Q: How does a minibinder grip a surface where nonpolar helix faces lie among acidic side chains and loops with exposed backbone? That is the problem posed by this bacterial tetrapyrrole methylase domain-containing protein, shown here possibly as a single domain.

Target: MGQLNPNGAIFLSAGVPDASAKHFMGVGDTAAISAAVSALLYVTLGRRRLVWGGHPSITPMVWSFAETMSVDYGTWVKLYQSEIFEDEFPEETARFQNVVITKRGDDVASSLEHMRKRMLDETDFSAAVFVGGMKGIMDEYTLFKERAPEAAIIPVMSTGGAAEVLGTRLRIAPSLALQLDYVALLHETLQIDVNEKRYTTPEQQPKDLRARIARPEHPA

Starting binder: MEKILNFVNGKSKVLSLEEAKKIVKEEGLKPKKIELKARMYLDPKLILYLFIAEVEDKEGEEYYFVFMFIFPRSEDEEEIKKRVINFAKEVFKS

Folding the sequences together gives this model.
């Protein structure tokens, strides 16, 4: 994997599978999905913008973890939601500072396609992280690959579901495929140094990656 | 600090302890298995623990609760597991 653009955003494609996920290896591991999404927020908040398409199993989790770390990092995350689901938005949707509601089409499929295209066109991405999920996750992968072909693809295979299927298709190295320390996995695959400073807003972050690195004064 | 998420039909919701107890009673939910799924080392002195409770309703349908617990790193893990098990018992008592 080459060097990622440190000024690019991270796309999160995640979901907890439901009963309709007959084509995936069992039901995704809900706790592993929760751990991976939490680790992603831990690694990226204050360091990289994070964008996701509002899966209702994920949005409350993102809010819960972000609140635990600090509400001050709220400008680092951006949520896209299709208007077609307005009556089903999680309560936590209203808590995010950066929410884009996209216009619905004639049906669910056209509405999600529109939201996804807009979401992927409006931000420059350096990577996409795939966690759990079902067909919608595979649809997002296909579109992401078309729209951001230079960006890295990071399936967290141990979360099961579409992420496991995708990682198998991409022949992810066994050392990465079996990794259960999600913080370590994501620091490595996203190329985010553990000593990268966190900034309250993206506008405060220097463009030069080396300017972001804190020098450890006394490694314990 | 603890947080409870309930996952049903591809959605999640953050619950208070009292909301969780109410759902458990109203739906007749019974725990099948409660296990530690993940630990994350939060800066500077905290560990986040994720536990999953696999539950069944009265018709045999399977559901999941995820418990997120934050403890000081100095806490003994076996004592943490006992506290989590006791918390889960409180949630699922009928």
């Amino acid at each position: 994997m080459g060097q990622l653009n440190p000024n690019g955003a991270i796309f999160l494609s995640a979901g907890v599978p439901d009963a309709s996920a007959k084509h995936f290896m069992g039901v995704g591991d809900t706790a592993a999905i929760s751990a991976a999404v939490s680790a992603l927020l831990y690694v990226t908040l204050g360091r990289r913008r994070l964008v996701w398409g509002g899966h209702p199993s994920i949005t409350p989790m993102v809010w819960s973890f972000a609140e635990t770390m600090s509400v001050d990092y709220g400008t680092w995350v951006k949520l896209y939601q299709s208007e077609i689901f307005e009556d089903e938005f999680p309560e936590e949707t209203a808590r995010f500072q950066n929410v884009v509601i996209t216009k619905r089409g004639d049906d669910v499929a056209s509405s999600l396609e529109h939201m996804r295209k807009r979401m992927l066109d409006e931000t420059d991405f350096s990577a996409a992280v795939f966690v759990g999920g079902m067909k919608g996750i595979m649809d997002e992968y296909t579109l992401f690959k078309e729209r951001a072909p230079e960006a890295a693809i990071i399936p967290v295979m141990s979360t099961g579901g579409a992420a496991e299927v995708l990682g198998t298709r991409l022949r992810i190295a066994p050392s990465l495929a079996l990794q259960l320390d999600y913080v370590a996995l994501l620091h490595e695959t996203l190329q985010i140094d553990v000593n990268e400073k966190r900034y309250t807003t993206p506008e405060q972050q220097p463009k030069d990656l080396r300017a972001r690195i804190a020098r450890p004064e006394h490694p314990a | 600090m603890e947080k409870i998420l309930n996952f049903v039909n591809g959605k999640s919701k953050v619950l208070s302890l009292e909301e969780a107890k109410k759902i458990v009673k109203e739906e007749g939910l019974k725990p099948k298995k409660i296990e530690l799924k993940a630990r994350m080392y939060l800066d500077p002195k905290l560990i986040l623990y994720l536990f999953i409770a696999e539950v069944e309703d009265k018709e045999g349908e399977e559901y999941y609760f995820v418990f997120m617990f934050i403890f000081p790193r100095s806490e003994d893990e076996e004592e943490i597991k006992k506290r989590v098990i006791n918390f889960a018992k409180e949630v699922f008592k009928s």

A: The binder lays its strands across the site, offering hydrophobic side chains to the helices and lysines to the acids. All structures and outcomes here are computed: each verdict rests on a predicted interface, with no laboratory measurement behind it.

Q: What happens with K45Y, in a binder loop, together with Y64F, in strand 5?

A: The modelled interaction gets much stronger, and this variant becomes the parent. Position 45 makes no lasting target contact as either residue. Binder Y64 only grazes target T30, whereas F64 rests against it, and binder M68 and I70 gain contact with target F65. Losing the hydroxyl may let the ring settle closer, but neither edit can be credited alone.

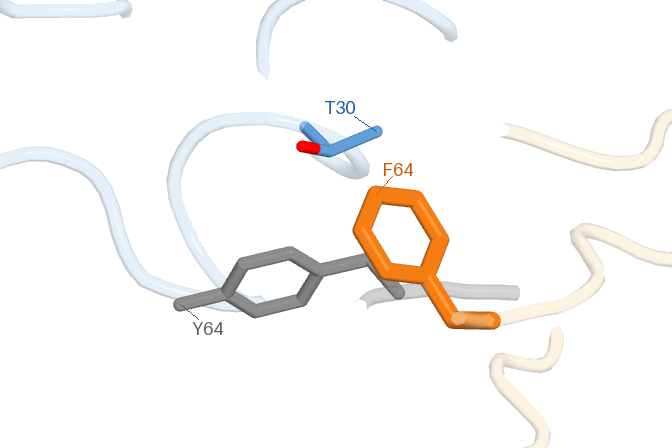
Y64F beside target T30, with the old side chain gray, the new one orange and target residues blue. Only one of the repeated predictions is pictured each time, with dashes for its possible hydrogen bonds; the description keeps to bonds found in a majority of the models.

Q: And K37R, in strand 3?

A: It ranks better and is carried forward. Both residues lie against target A31, so the contacts do not explain the gain. Arginine keeps the positive charge and spreads it over a broader group, which may suit nearby target D29.

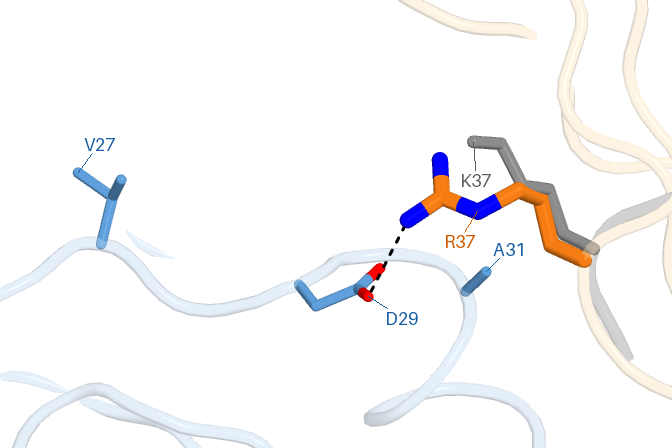
K37R with target V27, D29 and A31.

Q: What does K3F do in strand 1?

A: It is inferior by the score, so the parent stays. Binder K3 lies along target E67 and T68 and forms a salt bridge with E67. Phenylalanine touches target S64 and F65 instead, and that nonpolar contact apparently cannot replace the charge pair.

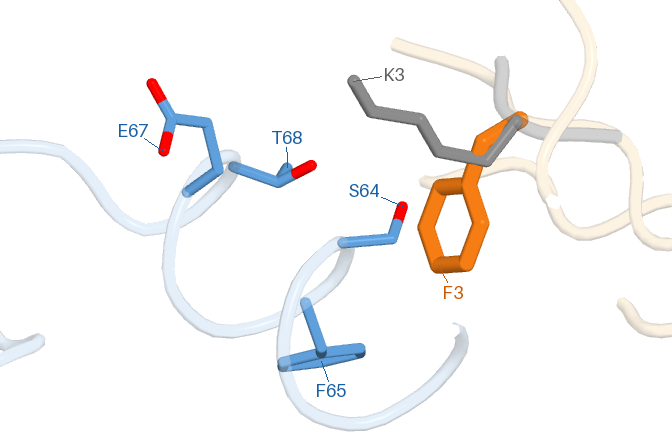
K3F with target S64, F65, E67 and T68.

Q: What about K3V?

A: This variant ranks far worse and is dropped. Valine loses the salt bridge and finds no stable contact in its place. Binder M1 also leaves target T68, and binder L5 leaves target P60 and M61. Both replacements suggest that this position needs reach and positive charge.

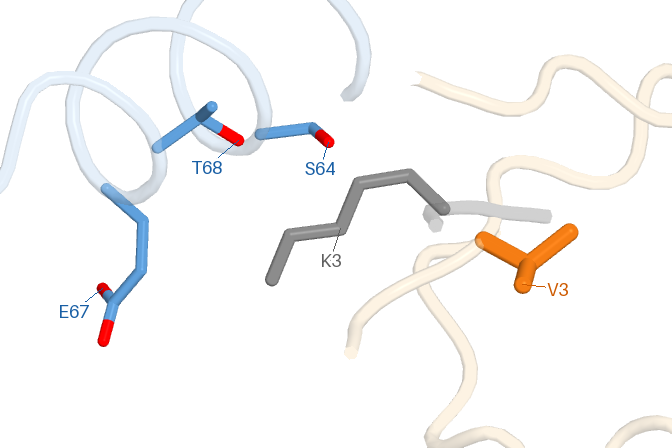
K3V with target S64, E67 and T68.

Q: How does V14A fare, in strand 2?

A: It is predicted to be tolerated, with no real change, and the parent is kept. Alanine gives up valine's contacts with target P60 and S64 but still touches target E92 and keeps the backbone hydrogen bond to it. The backbone may matter more here than the side chain.

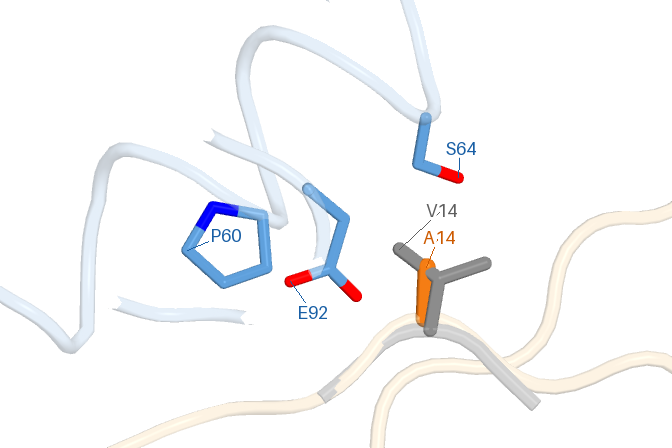
V14A with target P60, S64 and E92.

Q: And F7W, in strand 1?

A: That edit is predicted to be very damaging and is not kept. Binder F7 sits against target V16, T30 and M61. Tryptophan retains these and adds target I33, but elsewhere binder K3, V14 and D43 lose their packing against target T68, S64 and Y42, respectively. The larger ring may nudge the whole binder out of place.

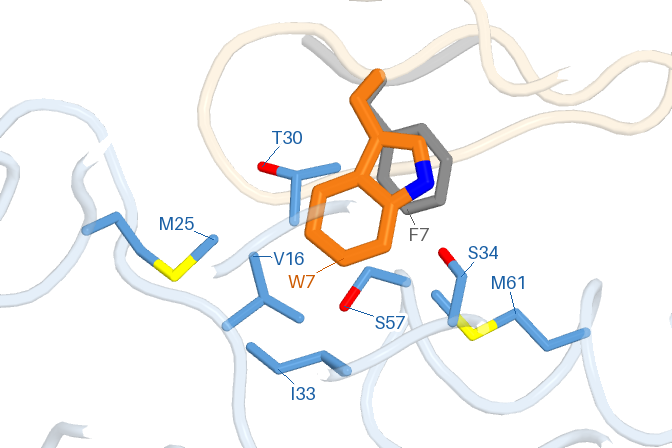
F7W with target V16, T30, I33, M61 and their neighbors.

Q: What comes of L5M, in the same strand?

A: It ranks about level with the parent, which stays. Methionine covers target P60 and M61 just as leucine does, so a flexible nonpolar chain of similar size seems to serve equally well.

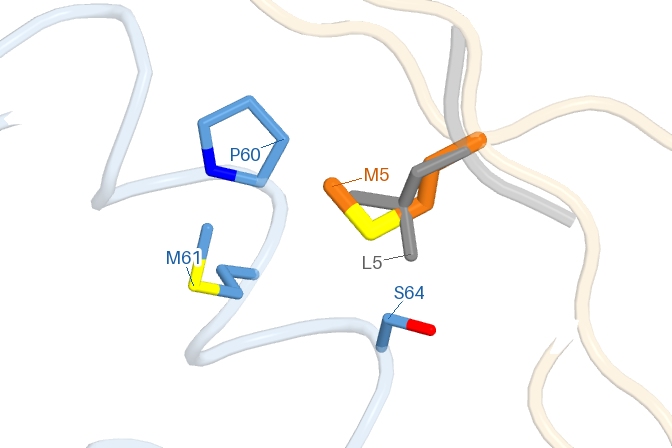
L5M with target P60, M61 and S64.

Q: And L5V combined with A38G, in strand 3?

A: The pair is predicted to bind much more weakly and is set aside. The shorter valine no longer holds target P60 and M61, while glycine loses alanine's faint touch on target A35. Binder K3 and I70 also come off target T68. Lost reach at position 5 could be responsible, as could a strand loosened by glycine.

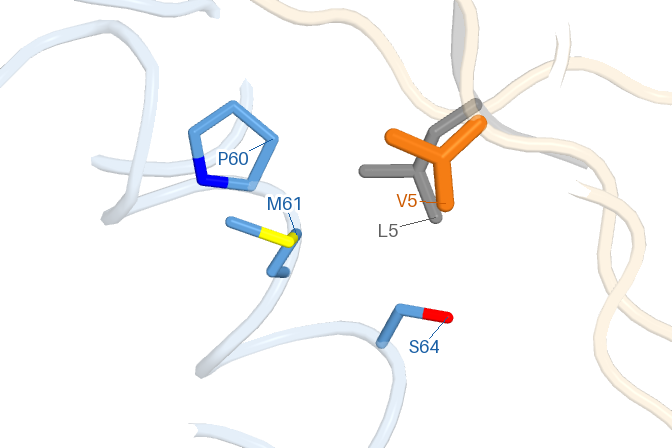
L5V with target P60, M61 and S64.

Q: What about G10Q, in a binder loop, with I52M, in strand 4?

A: The variant is far inferior by the score, and the parent stands. Binder G10 only brushes the target loops. Glutamine hydrogen-bonds to the backbone of target V16, touches target P17 and D18, and makes a backbone bond with target S57. Methionine keeps isoleucine's contact with target A31 and adds V27. These gains do not explain the loss. The loop may need glycine's flexibility, but the two edits are not separated.

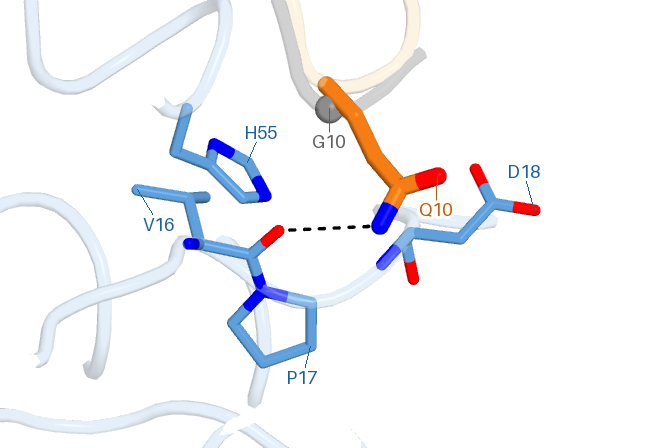
G10Q with target V16, P17, D18 and H55.

Q: How does V66A do, in strand 5?

A: It ranks much worse and is discarded. Binder V66 only lightly touches target T30 and S34, yet with alanine the complex has no reliable predicted arrangement. Valine favors strand structure, so its role may be to support the binder's own sheet.

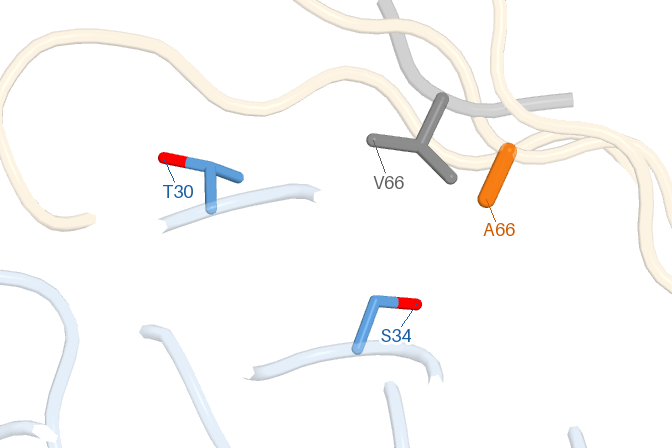
V66A with target T30 and S34.

Q: What does S12L do in strand 2?

A: The modelled interaction gets far weaker, so serine stays. Binder S12 nestles against target S57 and P60, with a backbone-to-backbone hydrogen bond to target P56 and another hydrogen bond to the S57 backbone. With leucine, the binder cannot be placed with confidence, plausibly because this spot has too little room.

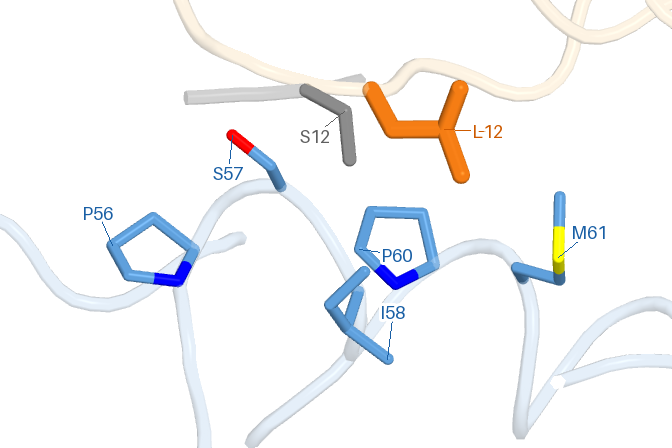
S12L with target P56, S57, I58, P60 and M61.

Q: And S12D together with I70Q, in strand 5?

A: This is predicted to be severely damaging and is not adopted. The binder's placement is again uncertain, so no new contacts can be read. Aspartate would bring extra bulk and charge close to the target backbone, while glutamine replaces a nonpolar contact with target T68. Either could be at fault.

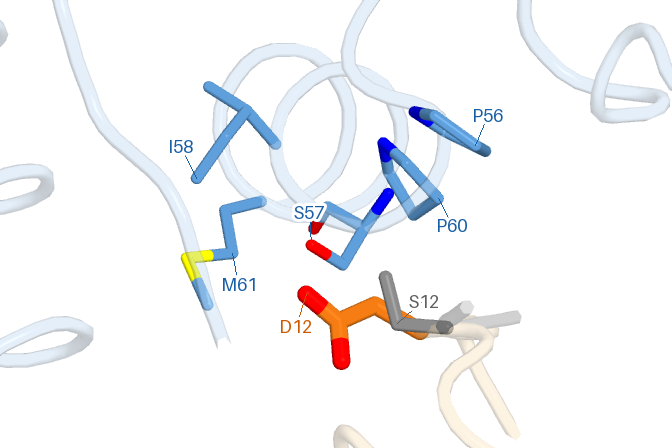
S12D with target P56, S57, I58, P60 and M61.

Q: What about S12A?

A: The ranking is essentially unchanged, and so is the parent. Alanine loses the hydrogen bond to the target S57 backbone but keeps the bond to target P56 and still fits against S57 and P60. Elsewhere, binder K11 gains a salt bridge with target E88, and binder F7 leaves target V16. Across the variants at position 12, small size appears more important than the hydroxyl.

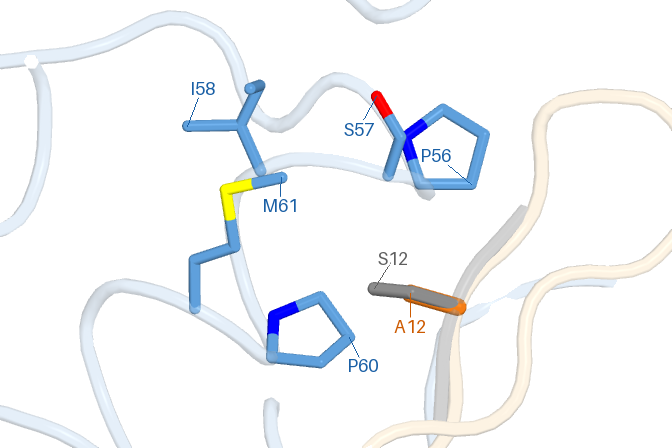
S12A with target P56, S57, I58, P60 and M61.

Q: What happens with F64E, in strand 5?

A: It is predicted to bind more tightly and becomes the parent. In this comparison binder F64 only skims target T30, whereas glutamate both lies against it and hydrogen-bonds to it. Threonine offers a hydroxyl as well as a methyl group, so a well-placed acceptor may suit it better than a ring.

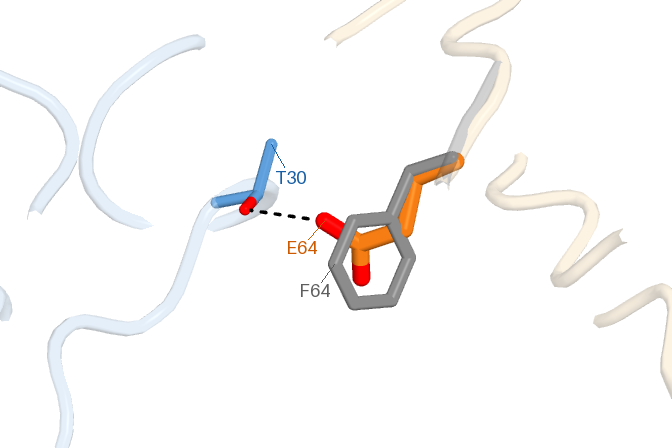
F64E with target T30.

Q: And V14A on this parent?

A: Again it ranks about the same and is not taken up. Contacts with target P60 and S64 go, while the backbone bond to target E92 remains. Binder M68 also leaves target F65, and binder I70 shifts from target T68 to F65, so those contacts seem able to change at little cost.

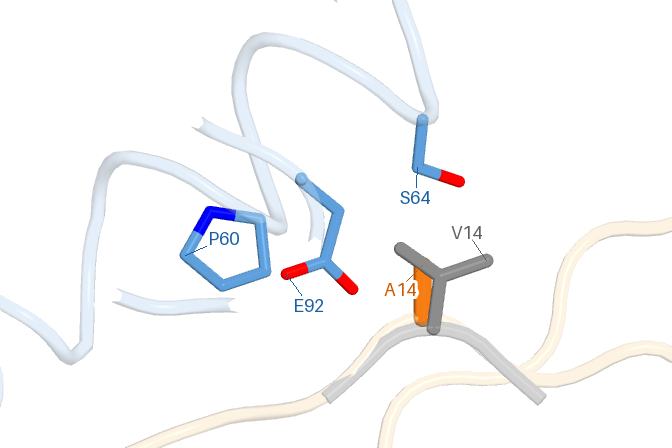
V14A with target P60, S64 and E92.

Q: Which design is best overall?

A: The one carrying K37R, K45Y and Y64E, the last reached through phenylalanine. It ranks far better than the start, and its interface is predicted with confidence.

Final binder: MEKILNFVNGKSKVLSLEEAKKIVKEEGLKPKKIELRARMYLDPYLILYLFIAEVEDKEGEEYEFVFMFIFPRSEDEEEIKKRVINFAKEVFKS

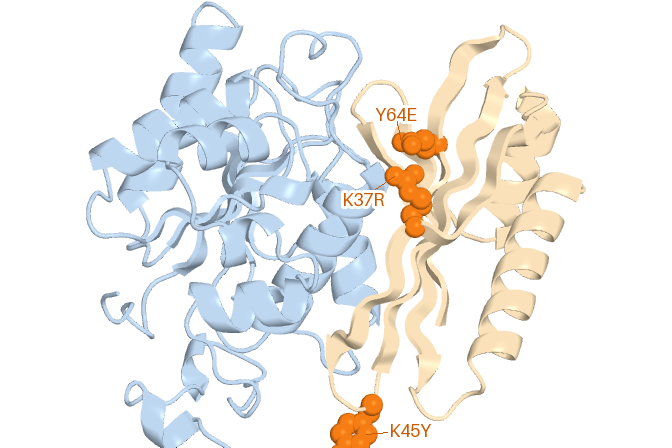
The whole final complex, with the target pale blue, the binder pale orange and the side chains that differ from the start as orange spheres.

Q: What does this target want from a binder?

A: The predictions favor a nonpolar center: leucine or methionine at binder position 5 over target P60 and M61, and phenylalanine at 7 against target V16, T30 and M61. Binder M40, L48 and L50 add hydrophobic cover on the helices, though no variant tests them. Around this center, the predictions favor lysine at 3 for target E67, arginine at 37 near target D29, and glutamate at 64 for target T30. Binder strand 2 supplies backbone bonds to target P56 and E92, with serine or alanine at 12 and valine or alanine at 14.

They disfavor nonpolar replacements at binder position 3, tryptophan at 7, bulk at 12 and trimming valine 66 to alanine. The pairs L5V with A38G, G10Q with I52M, and S12D with I70Q are also best avoided, although the blame within each is unresolved.